Engineer: The target is a bacterial MOSC domain-containing protein: MPRLAGITIFPFKSLAGVRVERRPLRSQGALSGDRTYALVDADGRYINGKRTAAVHLLRSTFSDDLRTIHLRTGETSRTFDLETERAELQSWCSDFFAQPLTLRVSPDGGFPDDTESPGPTLISTATLKAVARWFPGLPVDEVRRRFRANLEIDADEPFWEDRLLSRGEEPCRFSIGGVTLLGTTCSKRCVVPSRDSHTGEPWPGFQKEFLQRRQASLPAWAPPERFDHTYRLAVNTKVPESEWDKTLTVGDRLELL

The starting design is a 63-residue minibinder: MSKAERRFREFYEKNKDKISEEDFEDFVEEGKDDLEDLNEVLGNDDAVLDFIIDLAFGLDDDD

Structure prediction before any mutation:
Amino acid sequence: MPRLAGITIFPFKSLAGVRVERRPLRSQGALSGDRTYALVDADGRYINGKRTAAVHLLRSTFSDDLRTIHLRTGETSRTFDLETERAELQSWCSDFFAQPLTLRVSPDGGFPDDTESPGPTLISTATLKAVARWFPGLPVDEVRRRFRANLEIDADEPFWEDRLLSRGEEPCRFSIGGVTLLGTTCSKRCVVPSRDSHTGEPWPGFQKEFLQRRQASLPAWAPPERFDHTYRLAVNTKVPESEWDKTLTVGDRLELL
Amino acid sequence: MSKAERRFREFYEKNKDKISEEDFEDFVEEGKDDLEDLNEVLGNDDAVLDFIIDLAFGLDDDD
């Protein structure tokens, strides 16, 4: 059985992830701190890499305690306290994206990409490596950055995690270190993974190549009903309310329940 | 106009309060070659249209 090899949270929706060694769950079953901050335009729509490639030019790092964010764009940079400098952060981002933006903050619910399965998303290292081989010159670390999974397991078969997808109406029950998770759908991908995580430059023909390779390599354990098409990667999860006070730790063993 | 162009126009008319005409026209122009390539893989015109619409406009997907 594989072990948890990595945990990544994305405190600011669409911006860079933070690798951590352990992380408690929170209400709604997401990792604590995941997608706590988001930017919305005047129509209430999220700023993300799908709608604007400029988001890839915005480099971000977080302090160890996640209290501050450092933003950098080419020659300009600034650090903001996420509790006391929200108006300044909002104004700086509005200038960068050249439109009025509102900073939203939701520490308890977050801004999950999939509201029906708001738990941490899961991928294996073998899957990341397999995908990297489909695109000559694309490093495994760049694939990892593009697909933005919360949990990485050390399974040694590509697409091992497709075992964790639901079948019919039954979610797949599994545990990691005694934390129960429910595997649901294979995450449907948008344009974001086709773009360089640092420049926004598209990889020509990414979706076609991905579809062809994923279809040809779909494992026997992948439930066919989860793949209306094969531009899908990683497992979406739900986490039962009974688990929301527990902590995931790198090295924890995955067990099918 | 082609069947694909007609379906794209139909989608735009249903969603024009969410999508600018300029963005839609850019999408159609950029996606023409992808339509033929994707049909080779997906094998179904409706599946290709659904895939392209979700990919470009992501009405259910905010990654």

How does it sit?

Analyst: Every structure and outcome here is a prediction from a modelled interface, not a measurement. The binder's helix 2 lays Val41 against target Lys208, Leu211 and Gln212, while its Asp37 and Glu40 form salt bridges with that lysine. On helix 3, Phe51 rests against target Gln207, Leu211, His229 and Tyr231, Leu55 covers a neighbouring patch, and Asp54 pairs with target Lys188. An acidic tail follows.

Engineer: What happens with binder Leu38 to Gln, Phe51 to Asn and Leu55 to Thr?

Analyst: The modelled interface deteriorates, and the mutant has no reliable placement. All three hydrophobic side chains lay against the target, so making them polar probably costs packing, though their individual shares are unclear.

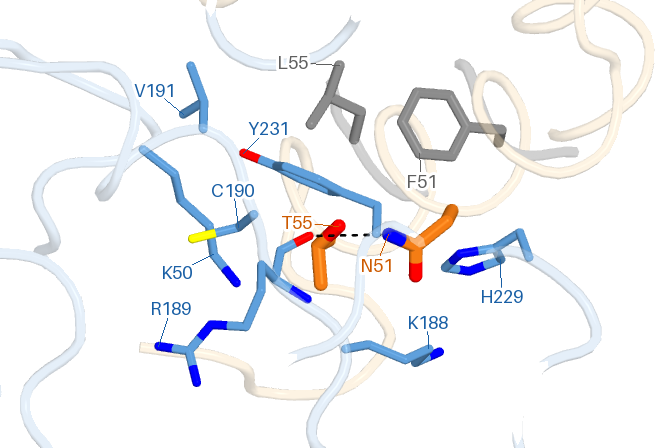
Phe51 to Asn and Leu55 to Thr, with old side chains gray, new ones orange, and target residues, including Val191, His229 and Tyr231, blue. Dashes in these pictures mark polar contacts in a single prediction; only those that persist from model to model count as bonds in the text.

Engineer: And Leu55 to Thr alone?

Analyst: Predicted binding is about the same. Leucine lay against target Cys190, Val191, Gln207 and Tyr231. Threonine keeps the tyrosine contact, hydrogen-bonds to Gln207 and pairs backbones with Val191, apparently offsetting lost packing. The starting design remains the baseline.

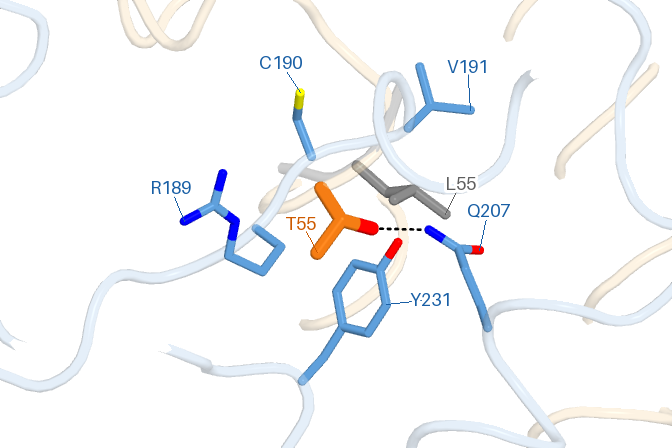
Leu55 to Thr beside target Cys190, Val191, Gln207 and Tyr231.

Engineer: How about Asp17 to Arg, Val41 to Ile, Leu42 to Lys and Phe51 to Ala?

Analyst: These are expected to hurt, and no dependable pose emerges. Alanine removes the ring that covered target Leu211 and Tyr231, while lysine puts charge where leucine grazed Leu211. Either could contribute.

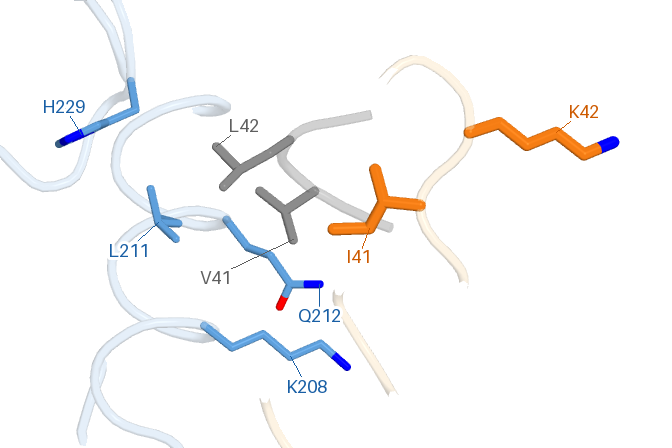
Val41 to Ile and Leu42 to Lys, laid onto the earlier pose near target Lys208, Leu211 and His229.

Engineer: What does Asp63 to Leu do?

Analyst: The calculation has no real preference, so the baseline stays. The tail's tip escapes the like charge of target Asp113 and leans on target Arg148, but the pose shifts and binder Gly58 loses its backbone hydrogen bond to target Lys50.

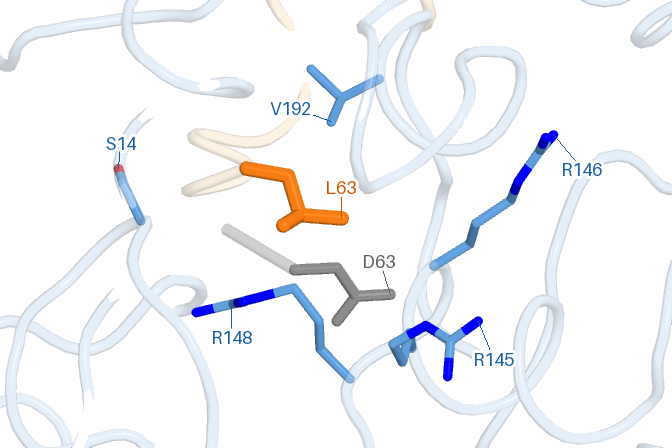
Asp63 to Leu in the new pose, near target Ser14, Arg148 and Val192.

Engineer: And Asp23 to Glu, Gly31 to Ala and Ala56 to Ser?

Analyst: The modelled interface improves, making this the baseline. On helix 2, Asp23 had no steady partner, whereas the longer glutamate forms salt bridges with target Arg45 and Arg51. That reach is a plausible cause, though not isolated. Binder Ala31, which makes no lasting contact, might steady the helix, and Ser56 only brushes target Lys50.

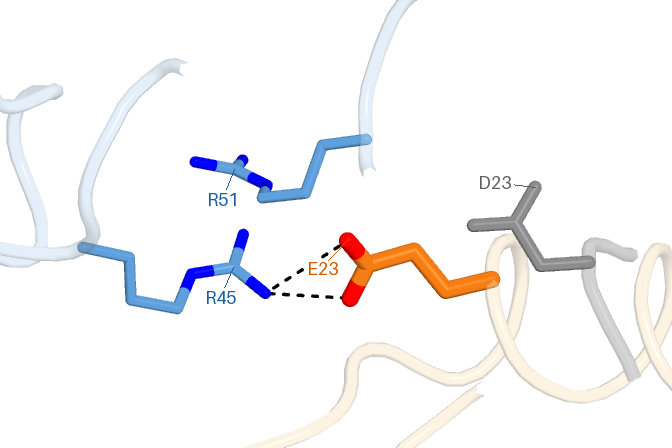
Asp23 to Glu beside target Arg45 and Arg51.

Engineer: What about Asp34 to Asn, Leu42 to Phe, Asp54 to Glu and Leu55 to Thr?

Analyst: This mutant is expected to be a stronger binder, and all four carry forward. Phe42 extends leucine's contact with target Leu211 to His229. Thr55 again hydrogen-bonds to target Val191 and Gln207, Glu54 keeps the bridge to target Lys188, and Asn34 grazes Gln207. Binder Glu30 also gains a bridge to target Arg195. Threonine alone changed little earlier, so the gain probably involves its companions.

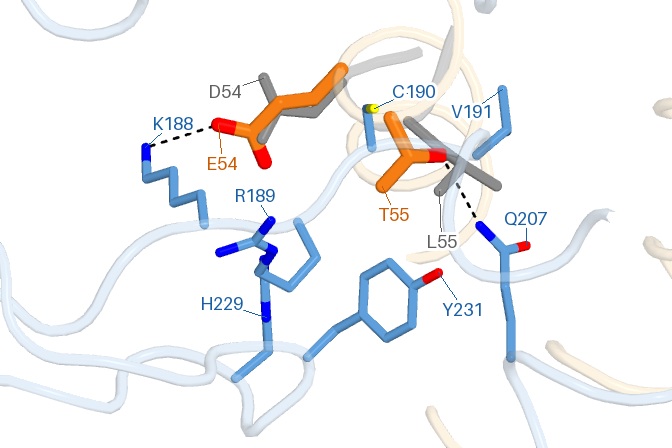
Leu55 to Thr and Asp54 to Glu near target Lys188, Val191, Gln207 and Tyr231.

Engineer: How do Lys18 to Gln, Leu38 to Asp, Phe51 to Ser and Gly58 to Asp fare?

Analyst: They are strongly disfavored by the calculation. The pose shifts, and of the ring's partners Ser51 retains only target His229. Position 38 leaves target Gln207, and Gln18 lacks the backbone bond to target Arg45. Asp58 gains a salt bridge with target Lys50, apparently too little compensation.

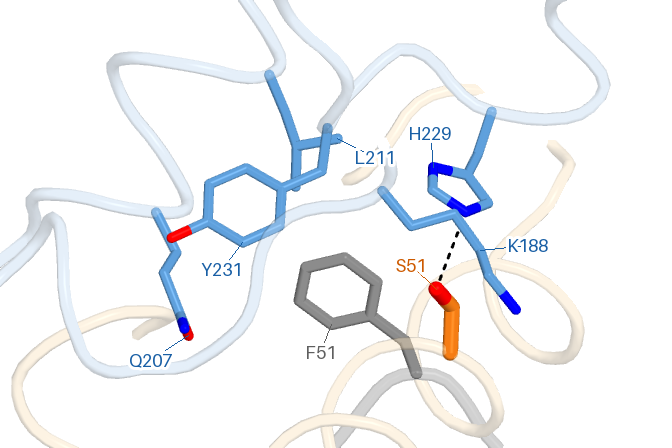
Phe51 to Ser among target Gln207, Leu211, His229 and Tyr231.

Engineer: And Glu30 to Ala, Asp37 to Pro, Phe42 to His and Glu54 to Pro?

Analyst: Predicted binding falls sharply, with no trustworthy pose. The glutamates that bridged to target Arg195 and Lys188 are gone. Proline also lacks the backbone hydrogen that helices rely on, so both contacting helices may be distorted.

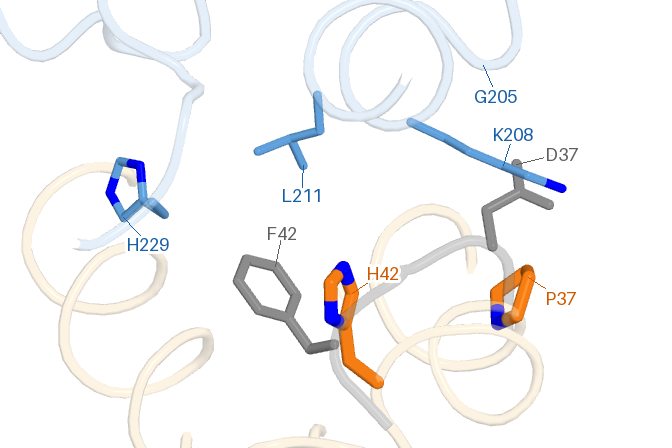
Phe42 to His and Asp37 to Pro, laid onto the earlier pose near target Lys208, Leu211 and His229.

Engineer: What of Glu23 to Lys, Glu40 to Gln and Glu54 to Asp?

Analyst: They are predicted to impair binding greatly. Gln40 trades a salt bridge with target Lys208 for a hydrogen bond, and Asp54 still pairs with target Lys188. The likeliest culprit is the charge reversal at 23, which forfeits the bridges to target Arg45 and Arg51.

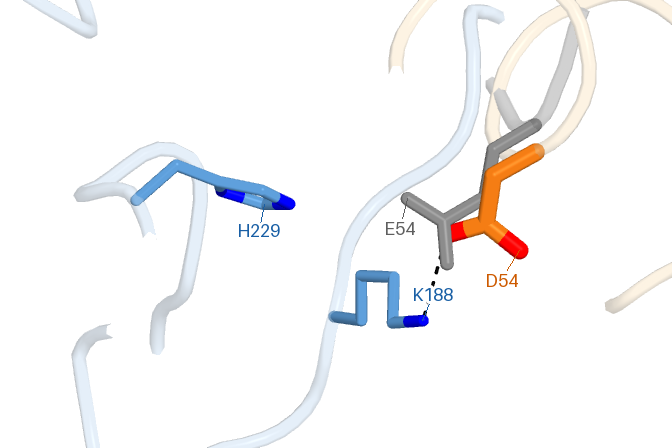
Glu54 to Asp beside target Lys188 and His229.

Engineer: How about Ser2 to Thr?

Analyst: The modelled interface fares much the same, and the substitution is not kept. Neither residue in this opening loop holds a steady contact with the target.

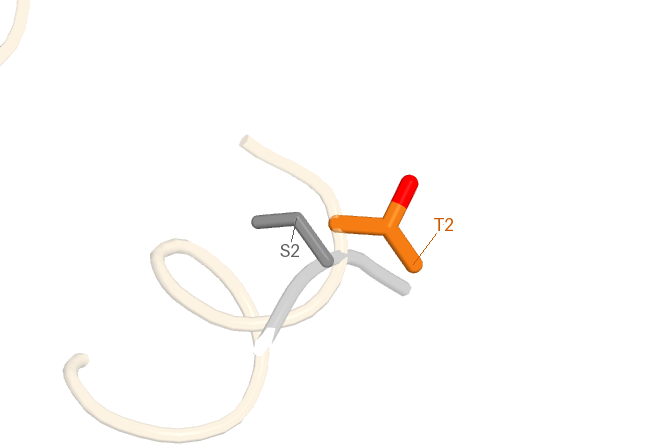
Ser2 to Thr, with no target residue close enough to draw.

Engineer: And Asn39 to Gln, Val48 to Ala and Asp60 to Gly?

Analyst: The calculation favors this mutant, which becomes the baseline. None of the old residues steadily touched the target, and of the new ones only Gly60 skims it, at Asn48 and Lys50. However, binder Asp61 and Asp62 gain backbone hydrogen bonds to target Lys13 and Asn48, respectively. Glycine's flexibility may let the tail settle, although the helix substitutions could also matter.

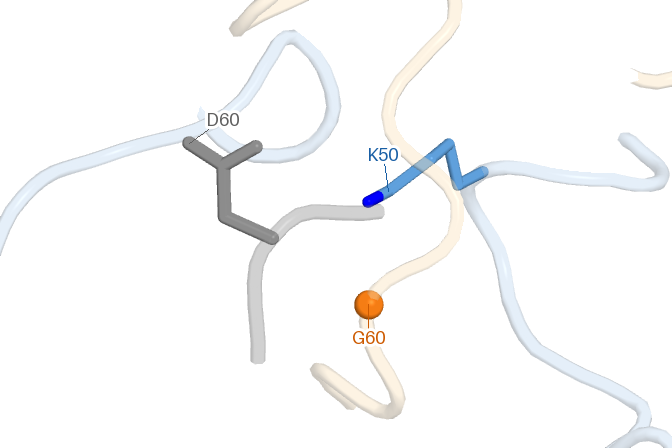
Asp60 to Gly in the new pose, near target Lys50.

Engineer: What happens with Glu30 to Ala, Phe51 to Glu and Thr55 to Leu?

Analyst: A much weaker binder is expected, and its placement is uncertain. The side chains that bonded to target Arg195 and Gln207 disappear, and a charge replaces the ring beside target Leu211. Earlier baselines accommodated Leu55, so Glu51 is more suspect.

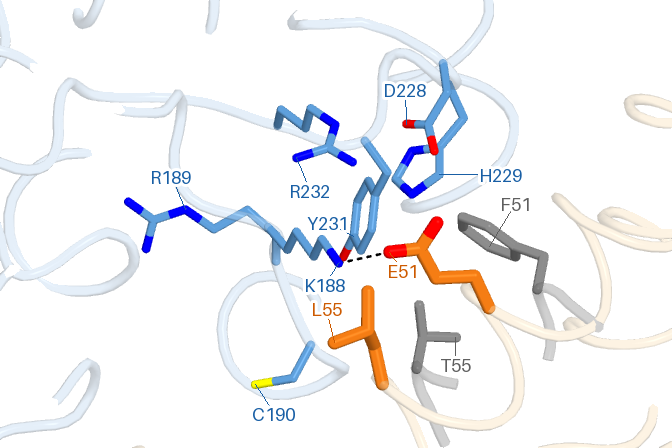
Phe51 to Glu and Thr55 to Leu near target Cys190, His229 and Tyr231.

Engineer: And Phe27 to Asp, Phe51 to Ile, Gly60 to Glu and Asp63 to Arg?

Analyst: Together they are expected to hurt. Ile51 keeps only target His229, suggesting that hydrophobicity without the ring's shape is insufficient. Arg63 finds target Asp114 but gives up aspartate's bridges to target Arg35 and Arg148. Binder positions 27 and 60 remain marginal contacts.

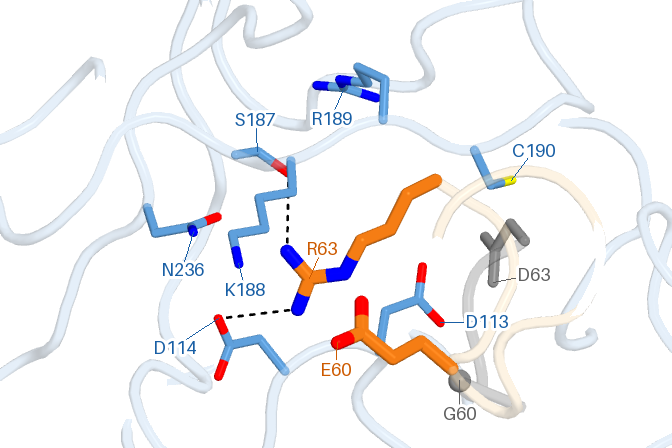
Asp63 to Arg and Gly60 to Glu in the new pose, near target Asp114, Lys188 and Arg189.

Engineer: How do Asp37 to Glu, Asp62 to Trp and Asp63 to Met fare?

Analyst: Predicted binding holds roughly level, so the baseline stands. Trp62 lies against target Lys188 and Arg189, and Met63 against target Cys190 and Val192. This packing may balance the salt bridges lost with target Arg35, Arg148 and Lys208.

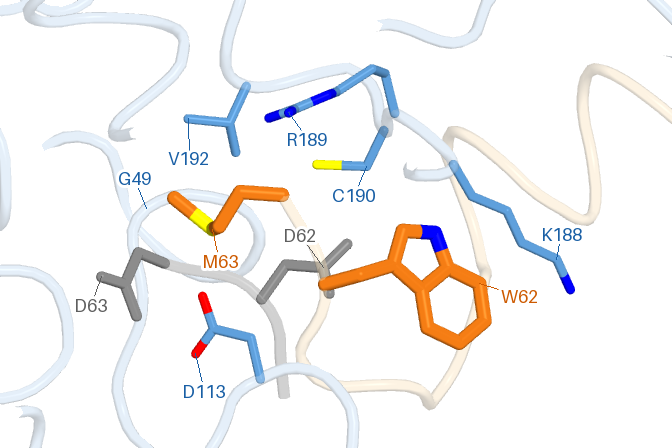
Asp63 to Met and Asp62 to Trp in the new pose, near target Lys188, Arg189, Cys190 and Val192.

Engineer: What about Glu40 to Arg, Phe51 to Met, Gly58 to Ala and Asp63 to Asn?

Analyst: The modelled interface deteriorates severely, leaving no convincing pose. Arg40 would face a like charge in target Lys208, Met51 lacks the flat ring, and Asn63 cannot form salt bridges with target Arg35 and Arg148. Alanine might also restrict the loop where glycine bonded to target Lys50.

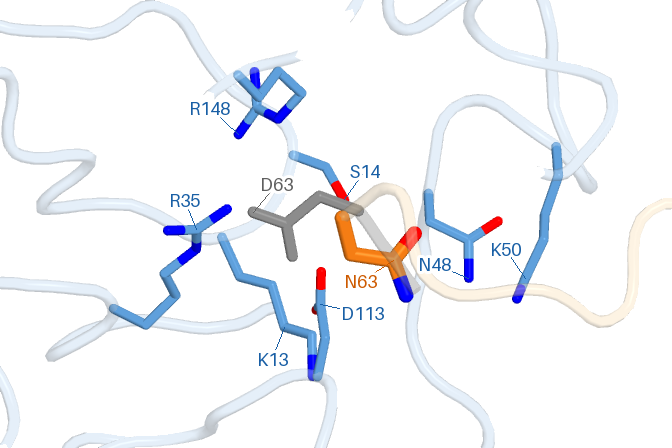
Asp63 to Asn near target Lys13, Arg35, Asp113 and Arg148.

Engineer: And Phe27 to Leu, Phe42 to Met and Asp61 to Asn?

Analyst: These are predicted to impair binding markedly. Binder Met42 and Val41 both lose touch with target Leu211, and Phe51 with target Gln207. Leu27 still grazes target Lys50, and Asn61 keeps the backbone bond to target Lys13. Looser central packing may contribute, but the contacts do not fully explain so large a drop.

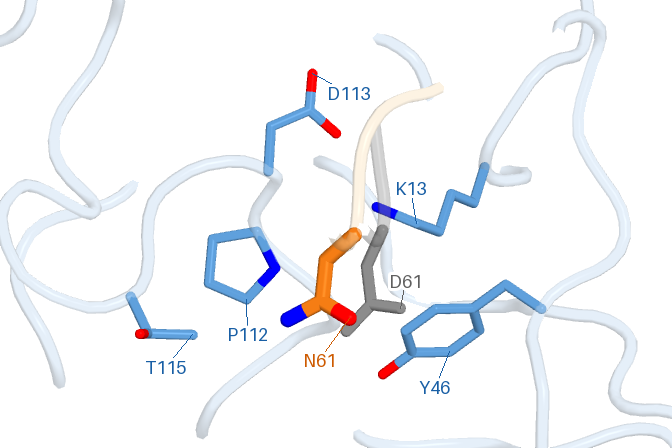
Asp61 to Asn near target Lys13, Tyr46 and Asp113.

Engineer: What does Leu59 to Pro do?

Analyst: It is expected to help, and it is kept. Leucine had no steady contact, and proline merely brushes target Asp113, so the effect looks indirect. Proline may set the tail's direction: binder Asp62 leaves target Asn48 for a salt bridge with Arg189 and a hydrogen bond to the Cys190 backbone, while binder Asp61 releases target Lys13 and Tyr46.

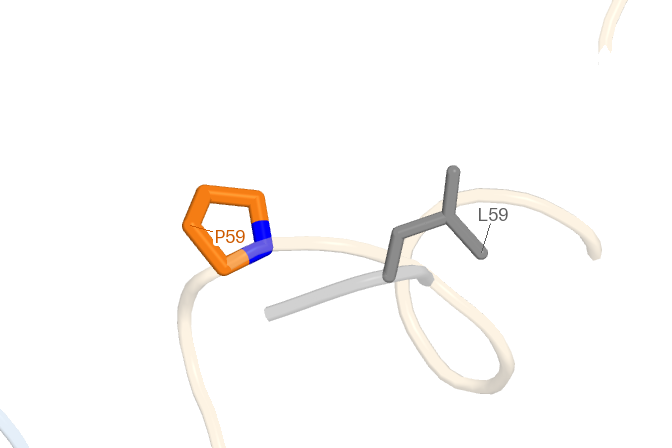
Leu59 to Pro in the new pose, with no target residue close enough to draw.

Engineer: Which design comes out best overall?

Analyst: That mutant, predicted to bind far better than the start, with a confidently modelled interface: MSKAERRFREFYEKNKDKISEEEFEDFVEEAKDNLEDLQEVFGNDDAALDFIIETSFGPGDDD

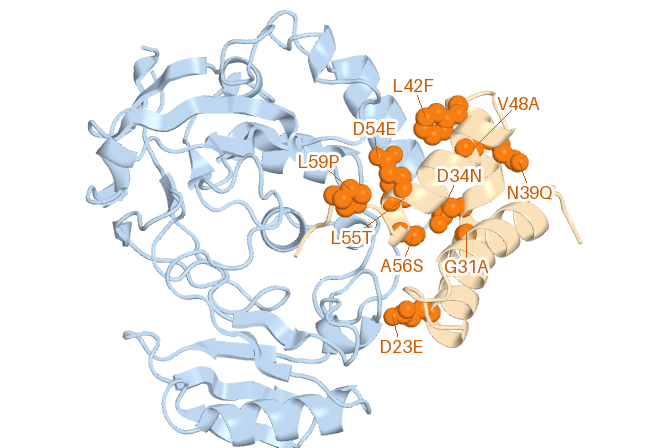
The final complex, with the target pale blue, the binder pale orange and side chains that differ from the start as orange spheres.

Engineer: So what does this target want from a binder?

Analyst: The predictions favor a hydrophobic centre, with binder Val41, Phe42 and Phe51 gathered around target Leu211. Every mutant replacing Phe51 fares worse, although none changes it alone. Position 55 accepts leucine's packing or threonine's hydrogen bonds.

Around that centre they favor acids facing the target's basic residues: Glu23 for target Arg45 and Arg51, Glu30 for target Arg195, Glu40 for target Lys208, and an acid at 54 for target Lys188. In the tail, Pro59 and Gly60 appear to help position the terminal aspartates, though hydrophobic residues at 62 and 63 are tolerated in earlier baselines.

Judging from combined substitutions, the predictions argue against losing the rings at 42 and 51, placing positive charge at 23 or 40, and putting proline inside the contacting helices.